Biochemist: The target is an IrrE N-terminal-like domain-containing protein from Enterobacterales.

Target sequence: MAKTKWPRPPKYSVPLFNCAEIVLLREKEEAIEYLDRLGLSFDLNGFNGFAYSHHREGKAPIMIIAVFVHEPQILAHEACHIAFDICNHVGVPTPNDGMNETFCYLVQQIVSAFLPHIRQE

Starting nanobody, numbered sequentially along the chain: QVQLQESGGGLVQAGGSLRLSCAASGTLYYILEMGWYRQAPGKERELVAGITSDGSTKYADSVKGRFTISRDNAKNTVYLQMNSLKPEDTAVYYCAVLSADGRPSARLSLYWGQGTQVTVSS

Computed backbone of the complex, before any changes:
Amino acid sequence: MAKTKWPRPPKYSVPLFNCAEIVLLREKEEAIEYLDRLGLSFDLNGFNGFAYSHHREGKAPIMIIAVFVHEPQILAHEACHIAFDICNHVGVPTPNDGMNETFCYLVQQIVSAFLPHIRQE
Amino acid sequence: QVQLQESGGGLVQAGGSLRLSCAASGTLYYILEMGWYRQAPGKERELVAGITSDGSTKYADSVKGRFTISRDNAKNTVYLQMNSLKPEDTAVYYCAVLSADGRPSARLSLYWGQGTQVTVSS
Repeated sequence: MAKTKWPRPPKYSVPLFNCAEIVLLREKEEAIEYLDRLGLSFDLNGFNGFAYSHHREGKAPIMIIAVFVHEPQILAHEACHIAFDICNHVGVPTPNDGMNETFCYLVQQIVSAFLPHIRQE
Repeated sequence: QVQLQESGGGLVQAGGSLRLSCAASGTLYYILEMGWYRQAPGKERELVAGITSDGSTKYADSVKGRFTISRDNAKNTVYLQMNSLKPEDTAVYYCAVLSADGRPSARLSLYWGQGTQVTVSS
């Protein structure tokens, strides 16, 4: 059976740290196909979005944001998960009262990169 | 954190059987799926079998009819009964647990066991 060929998903390289590639997946079947190419099989039934950081031995991680509905607030939610994962990966402390600008900037950049590309419907 | 303890691998003659088990412990949120992957030398890791929390199963075509996955939700343990083993089934078998911290939006976490060797001699 031939594989479904999806358009290339939007990508964003993390410029401050150059440490990971972030990918937006907009359809469940698209996400299943993408994960299959990574050797993974996830049951996505019941989800409107998710965040998943895929770590590979000796390679930069692939960070996945999935938003399957036209709800920008889900993008913001998943961007927060990815921003925490980025901070954790590069050793930036988790946000607190006095030192949170790196986290806030990461969330802003991820949302700005992907907001034009989430589903319109 | 989450720990996966695998057991049941080993050496077996073609046509024989093995039963793998994997117990998950630690801070477990929602377990969406438990399953088994395998990786033979020089090959990519592939799904063997998966089972969701409600009991739905999936199998790789190469093992359908020979392998049966089951789980004990009370013990957070997944089992793989492997019958009619073939030399092609030789691989390191990895337990995998997919968890989510919520619904309908979540951070997904995929946990892996250390792997257990299964060797099927002809």

Structural biologist: All structures and effects on binding here are a prediction model's presumably reasonable guesses, not measurements.

Biochemist: What does L110F do?

Structural biologist: The binder's Leu110, in CDR3, rests against the target's Phe42 and Tyr52. Predicted binding is weaker with phenylalanine. The ring keeps both partners and adds target Leu40, while binder Leu108 gains Tyr52, so the contacts don't explain the loss. We keep the starting design as the baseline.

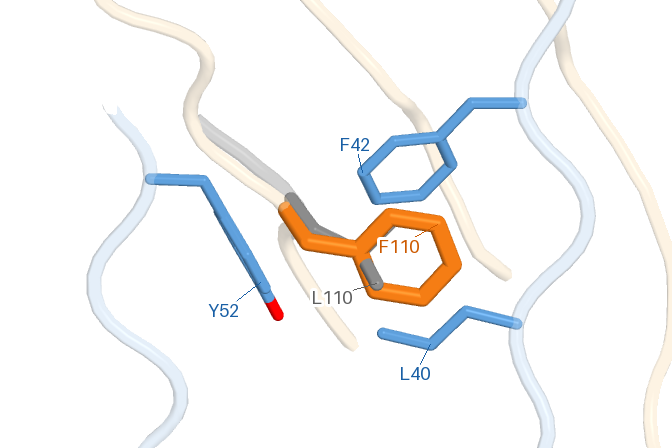
L110F beside target Leu40, Phe42 and Tyr52, with the old side chain gray, the new one orange and target residues blue. Throughout, dashed lines are the polar contacts of just the one model drawn; the text follows the consensus of the predictions, so the two can differ.

Biochemist: And L108M, nearby?

Structural biologist: Leu108 sits among target Phe42, Phe47 and Phe50, with a backbone hydrogen bond to Ala51. The mutation is predicted to be neutral. Methionine keeps these and reaches Leu44, but binder Leu110 loses Phe42, and framework Tyr37 loses its hydrogen bond to the target's Ser41 backbone. Gains and losses may cancel, and the baseline stands.

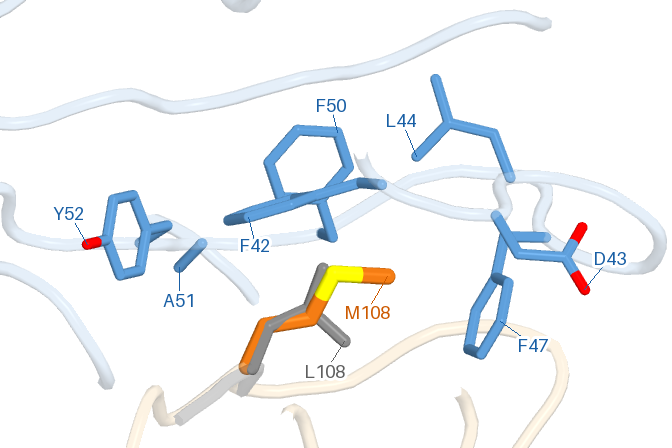
L108M with target Phe42, Leu44, Phe47 and Phe50.

Biochemist: What about S105T+L108F?

Structural biologist: Leu108 lies in that aromatic cluster, while CDR3's Ser105 only grazes target Gly49, Ile74, His77 and Glu78. This mutant is more likely to bind, by the model, and becomes the baseline. Thr105 settles against Ile74, and Phe108 adds Leu44 and Tyr52 to the leucine's partners. A ring plausibly fills the cluster better, and threonine's methyl suits isoleucine, but either mutation could be responsible.

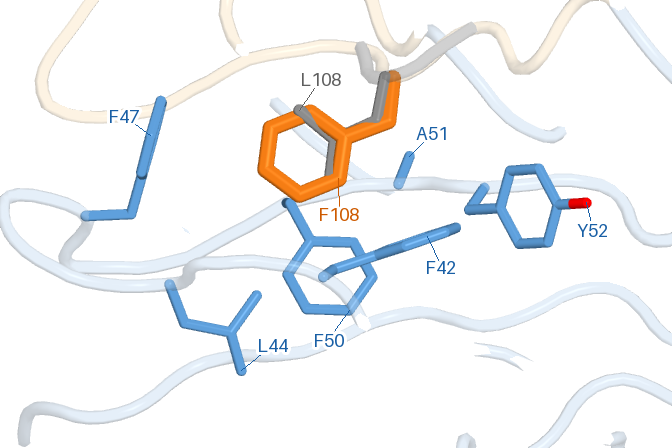
L108F with target Phe42, Leu44, Phe47, Phe50 and Tyr52.

Biochemist: How does P104G fare?

Structural biologist: Pro104 in CDR3 leans on target Asn48, and their backbones share a hydrogen bond. Predicted binding is about the same, so we keep proline. Glycine retains the bond and adds another to Gly49, but binder Arg103 lets go of Phe47 and the Asn45 backbone. The proline ring seems dispensable.

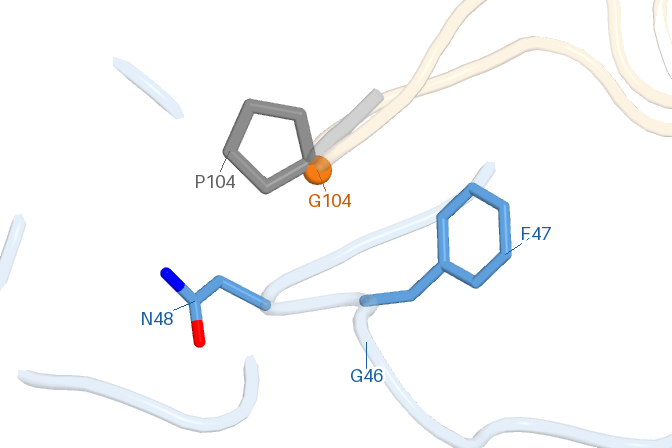
P104G near target Gly46, Phe47 and Asn48.

Biochemist: What happens with E33L?

Structural biologist: Glu33, in CDR1, hydrogen-bonds to the backbone of target Asp43. Replacing it is predicted to be beneficial, and the baseline takes on Leu33. The leucine meets target Leu40, while binder Leu32 and Thr52 both gain Phe42. Removing a negative charge beside an aspartate and extending the hydrophobic contact probably outweigh the lost bond.

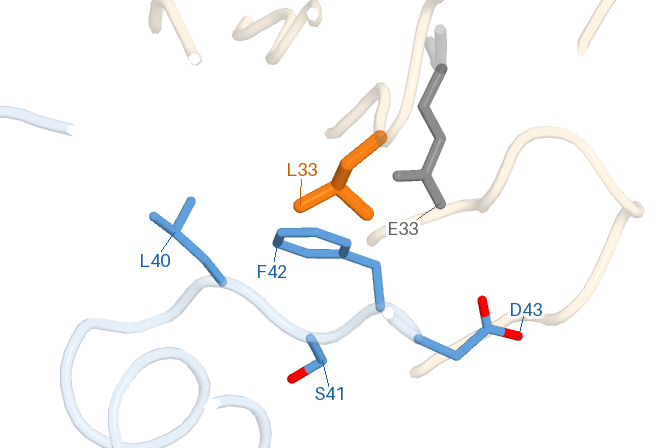
E33L with target Leu40, Phe42 and Asp43.

Biochemist: And L32M, next door?

Structural biologist: Leu32 bridges target Phe42 and Phe47. With methionine, predicted binding is much weaker. Only the Phe47 contact survives, binder Leu33 loses Leu40, and binder Thr52 loses Phe42. Leucine's branched shape may brace this patch in a way that a flexible chain cannot, so it stays.

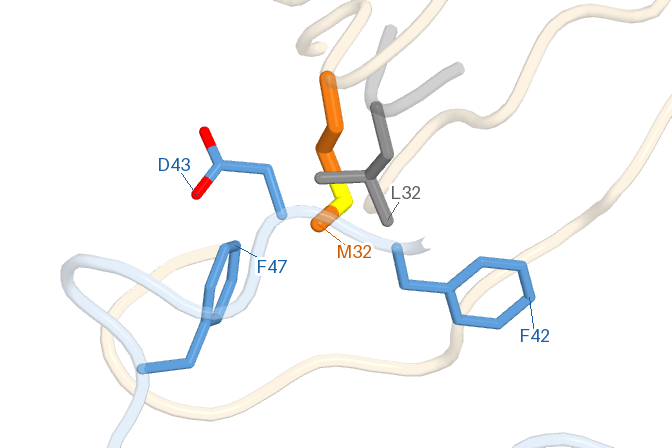
L32M near target Phe42, Asp43 and Phe47.

Biochemist: What comes of L33F+T52L?

Structural biologist: Leu33 touches target Leu40, and Thr52, in CDR2, touches Phe42. The pair is predicted to be strongly deleterious and is dropped. Both new side chains lie against Ser41 instead, and binder Leu32 loses Phe42, although binder Ser53 gains a hydrogen bond to Asp43. The added bulk may displace the hydrophobic patch, but I can't divide the blame.

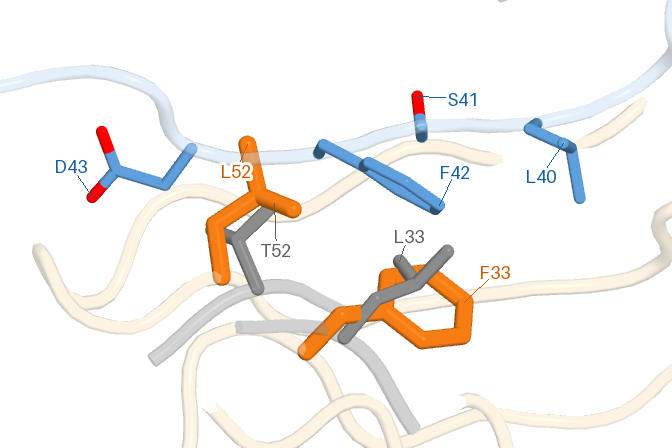
L33F+T52L with target Leu40, Ser41, Phe42 and Asp43.

Biochemist: Back in CDR3, what does T105L do?

Structural biologist: Thr105 rests on Ile74, in a target helix. The model finds the mutant about as likely to bind as the baseline, which stays. Leucine keeps Ile74 and also reaches Asn48, Gly49 and His77. There appears to be room for it, but the broader contact brings no clear return.

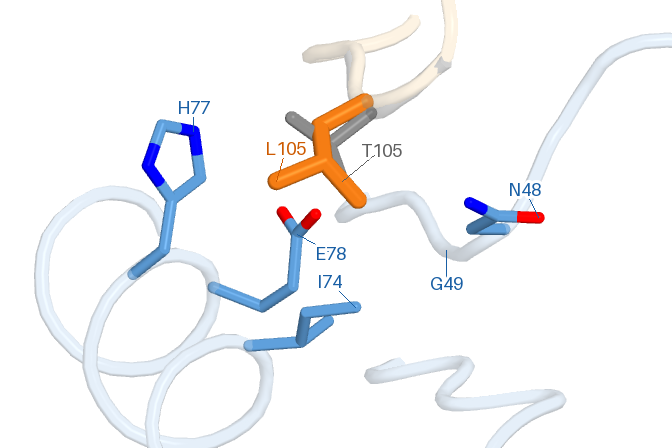
T105L with target Asn48, Gly49, Ile74 and His77.

Biochemist: How about G102F+R107Y?

Structural biologist: Both are in CDR3. Gly102 just brushes target Phe47, while Arg107 lies against His81 and forms a salt bridge with Asp85. Predicted binding is weaker, so neither is kept. Phe102 still hardly meets Phe47. Tyr107 contacts Ala51, His81 and Asp85, with a hydrogen bond to the aspartate. Losing the charge pair is a plausible cause, though an exposed Phe102 could also contribute.

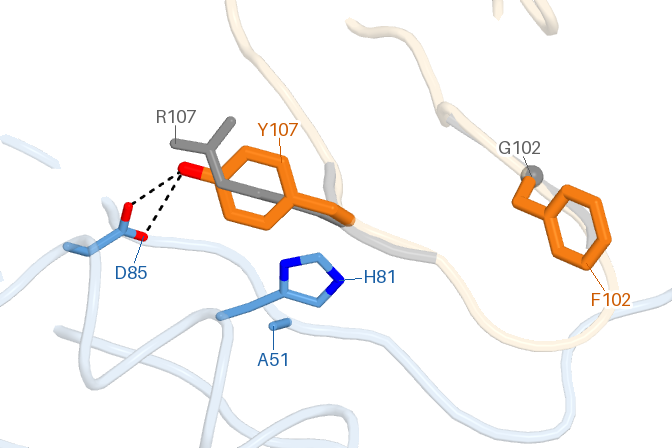
G102F+R107Y, with target Ala51, His81 and Asp85.

Biochemist: And P104G+T105S?

Structural biologist: Pro104 sits against target Asn48, and Thr105 against Ile74. Together the mutations are predicted to be neutral, leaving the baseline unchanged. Gly104 makes backbone hydrogen bonds with Gly46, Asn48 and Gly49, and Ser105 touches His77 instead of Ile74. Since serine returns with no evident cost, Phe108 may have supplied most of the earlier gain, though the glycine clouds that comparison.

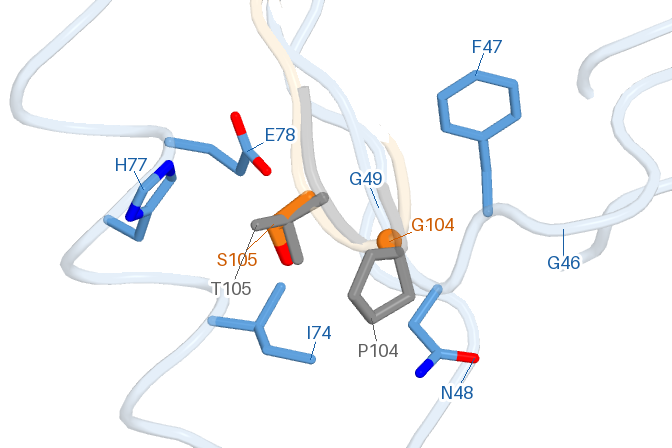
P104G+T105S with target Gly46, Asn48, Gly49, Ile74 and His77.

Biochemist: What does T105H give?

Structural biologist: It again replaces the threonine beside target Ile74. This mutant is far less likely to bind, by the model, and is set aside. Histidine touches Gly49, Ile74 and His77, much as leucine does, so the contacts alone don't account for it. Size alone seems unlikely to be the problem, but a rigid, polar ring may fit poorly here.

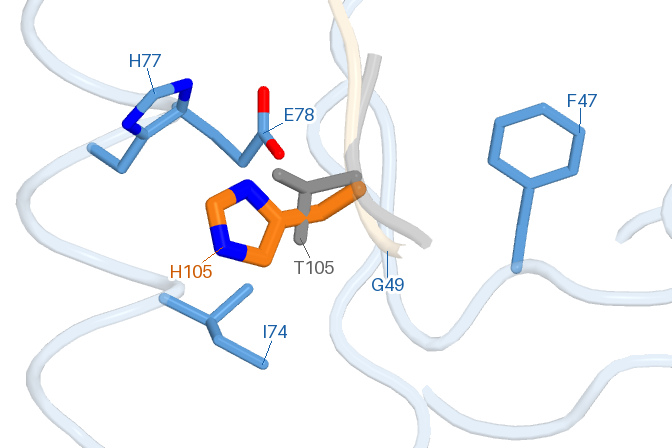
T105H with target Gly49, Ile74 and His77.

Biochemist: What about L32K+A100Y?

Structural biologist: Leu32 spans target Phe42 and Phe47, and Ala100 in CDR3 also touches Phe47. Predicted binding becomes much weaker, and the baseline stands. Both new residues keep Phe47, Lys32 gains a salt bridge with Asp43 and a hydrogen bond to the Asn45 backbone, and binder Thr105 picks up Gly49. But binder residues 32 and 52 lose Phe42, Leu33 loses Leu40, and Lys58 loses its salt bridge with target Asp36. The hydrophobic losses echo L32M, which points to the lysine without clearing the tyrosine.

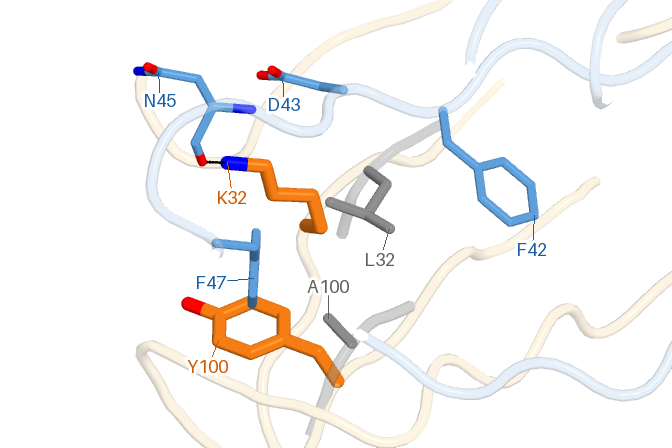
L32K+A100Y with target Phe42, Asp43, Asn45 and Phe47.

Biochemist: And G102S?

Structural biologist: Gly102 makes only glancing contact with target Phe47. Predicted binding is stronger with serine, which joins the baseline. It is just as peripheral, so the contacts offer no explanation. Serine allows fewer backbone conformations than glycine and might steady the loop, but that is a guess.

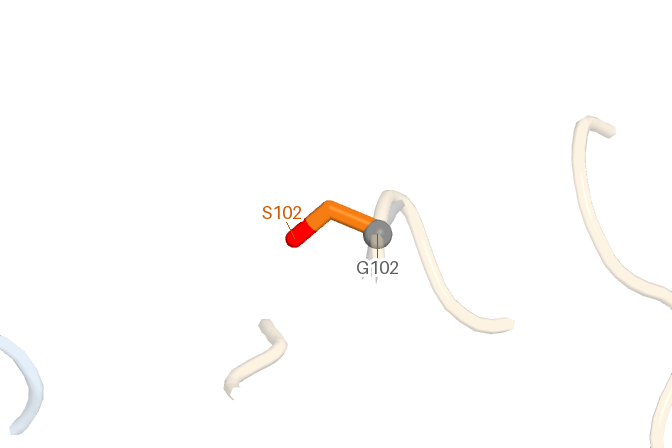
G102S, with no target residue close enough to be drawn.

Biochemist: How does L33Y turn out?

Structural biologist: Leu33 lies against target Leu40. Tyrosine is predicted to be strongly deleterious, so leucine stays. The ring keeps Leu40 and adds Ser41. Elsewhere, binder Tyr30 gains Phe47, Thr52 gains Ser41 and Leu98 gains Tyr52, but Lys58 loses its hydrogen bond to target Ser41. Taken with the mutant carrying Phe33, this suggests that an aromatic ring crowds the site and shifts its neighbours.

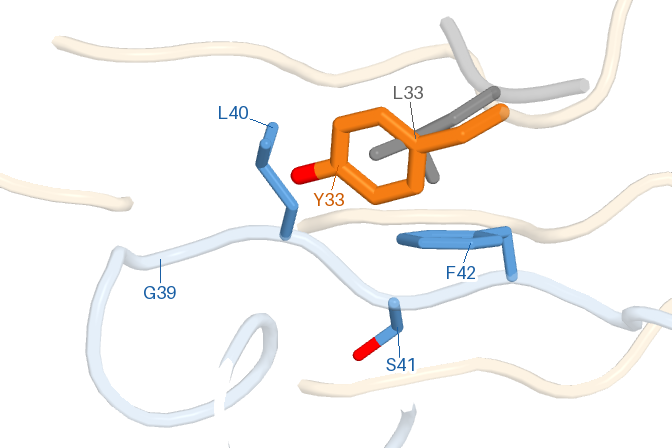
L33Y with target Leu40, Ser41 and Phe42.

Biochemist: What happens with A106W?

Structural biologist: Ala106, in CDR3, touches target Phe47, and its backbone hydrogen-bonds to those of Gly49 and Ala51. The model makes the mutant much less likely to bind, and we keep alanine. Tryptophan retains Phe47 and Ala51 but loses the Gly49 bond, while binder Pro104 detaches from Asn48 and Arg103 from Phe47. The large ring probably pries the loop away from the target's strand.

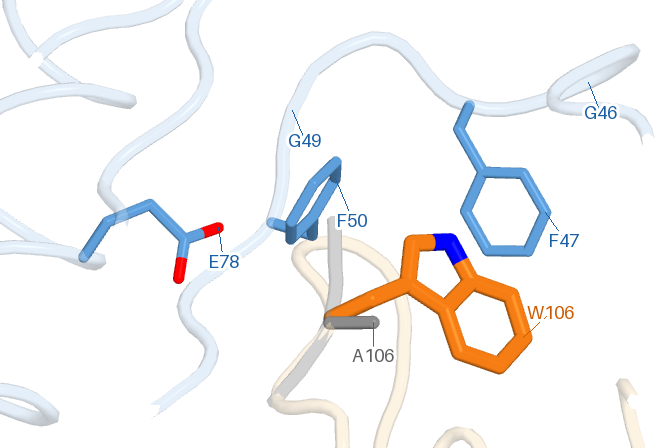
A106W with target Phe47, Gly49 and Phe50.

Biochemist: And P104T?

Structural biologist: Pro104 has its contact and backbone hydrogen bond with target Asn48. Predicted binding is essentially unchanged, and the baseline stays. Threonine bonds through its backbone to Asn48 and Gly49, while binder Arg103 loses Phe47. As with glycine, the backbone seems to matter more than the side chain.

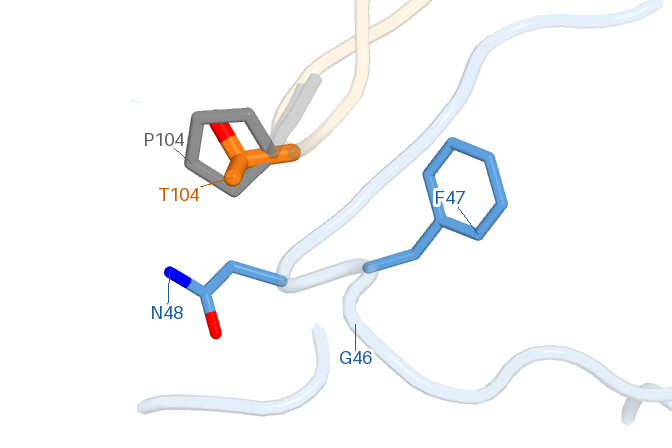
P104T near target Gly46, Phe47 and Asn48.

Biochemist: Which design is best overall?

Structural biologist: The one carrying E33L+G102S+S105T+L108F. Its predicted binding is much stronger than the starting nanobody's, and the model is confident in its interface.

Final sequence: QVQLQESGGGLVQAGGSLRLSCAASGTLYYILLMGWYRQAPGKERELVAGITSDGSTKYADSVKGRFTISRDNAKNTVYLQMNSLKPEDTAVYYCAVLSADSRPTARFSLYWGQGTQVTVSS

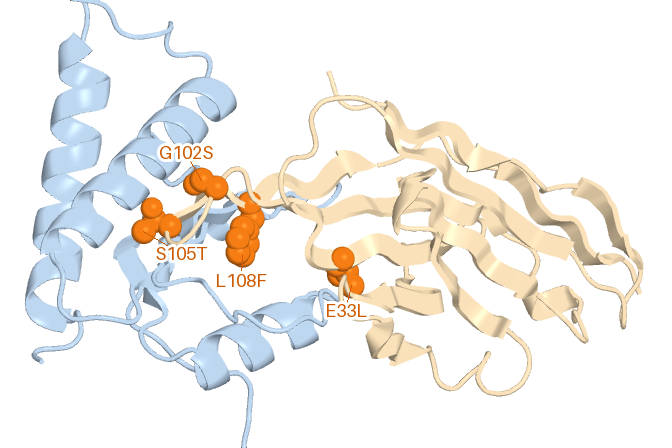
The final complex, with the target pale blue, the binder pale orange and the side chains that differ from the start as orange spheres.

Biochemist: So what does this target want from a binder?

Structural biologist: The predictions favor close hydrophobic cover of the target's Leu40, Phe42, Leu44, Phe47, Phe50 and Tyr52. On the binder, that means leucines at 32, 33 and 110, and probably phenylalanine at 108. CDR3 also pairs its backbone with target Asn48, Gly49 and Ala51, where the small Ala106 suits the fit. Around this core, the best design keeps binder Arg107 paired with target Asp85, and binder Lys58 with target Asp36 and Ser41.

Binder position 104 tolerates proline, glycine or threonine. Position 105 accepts threonine, leucine and apparently serine, and 102 does better with serine than glycine. The predictions argue against glutamate or aromatic rings at 33, methionine and probably lysine at 32, histidine at 105, tryptophan at 106 and phenylalanine at 110. Extra contacts alone are a poor guide, and the model favors side chains that fit without disturbing the packing around target Phe42 and Phe47.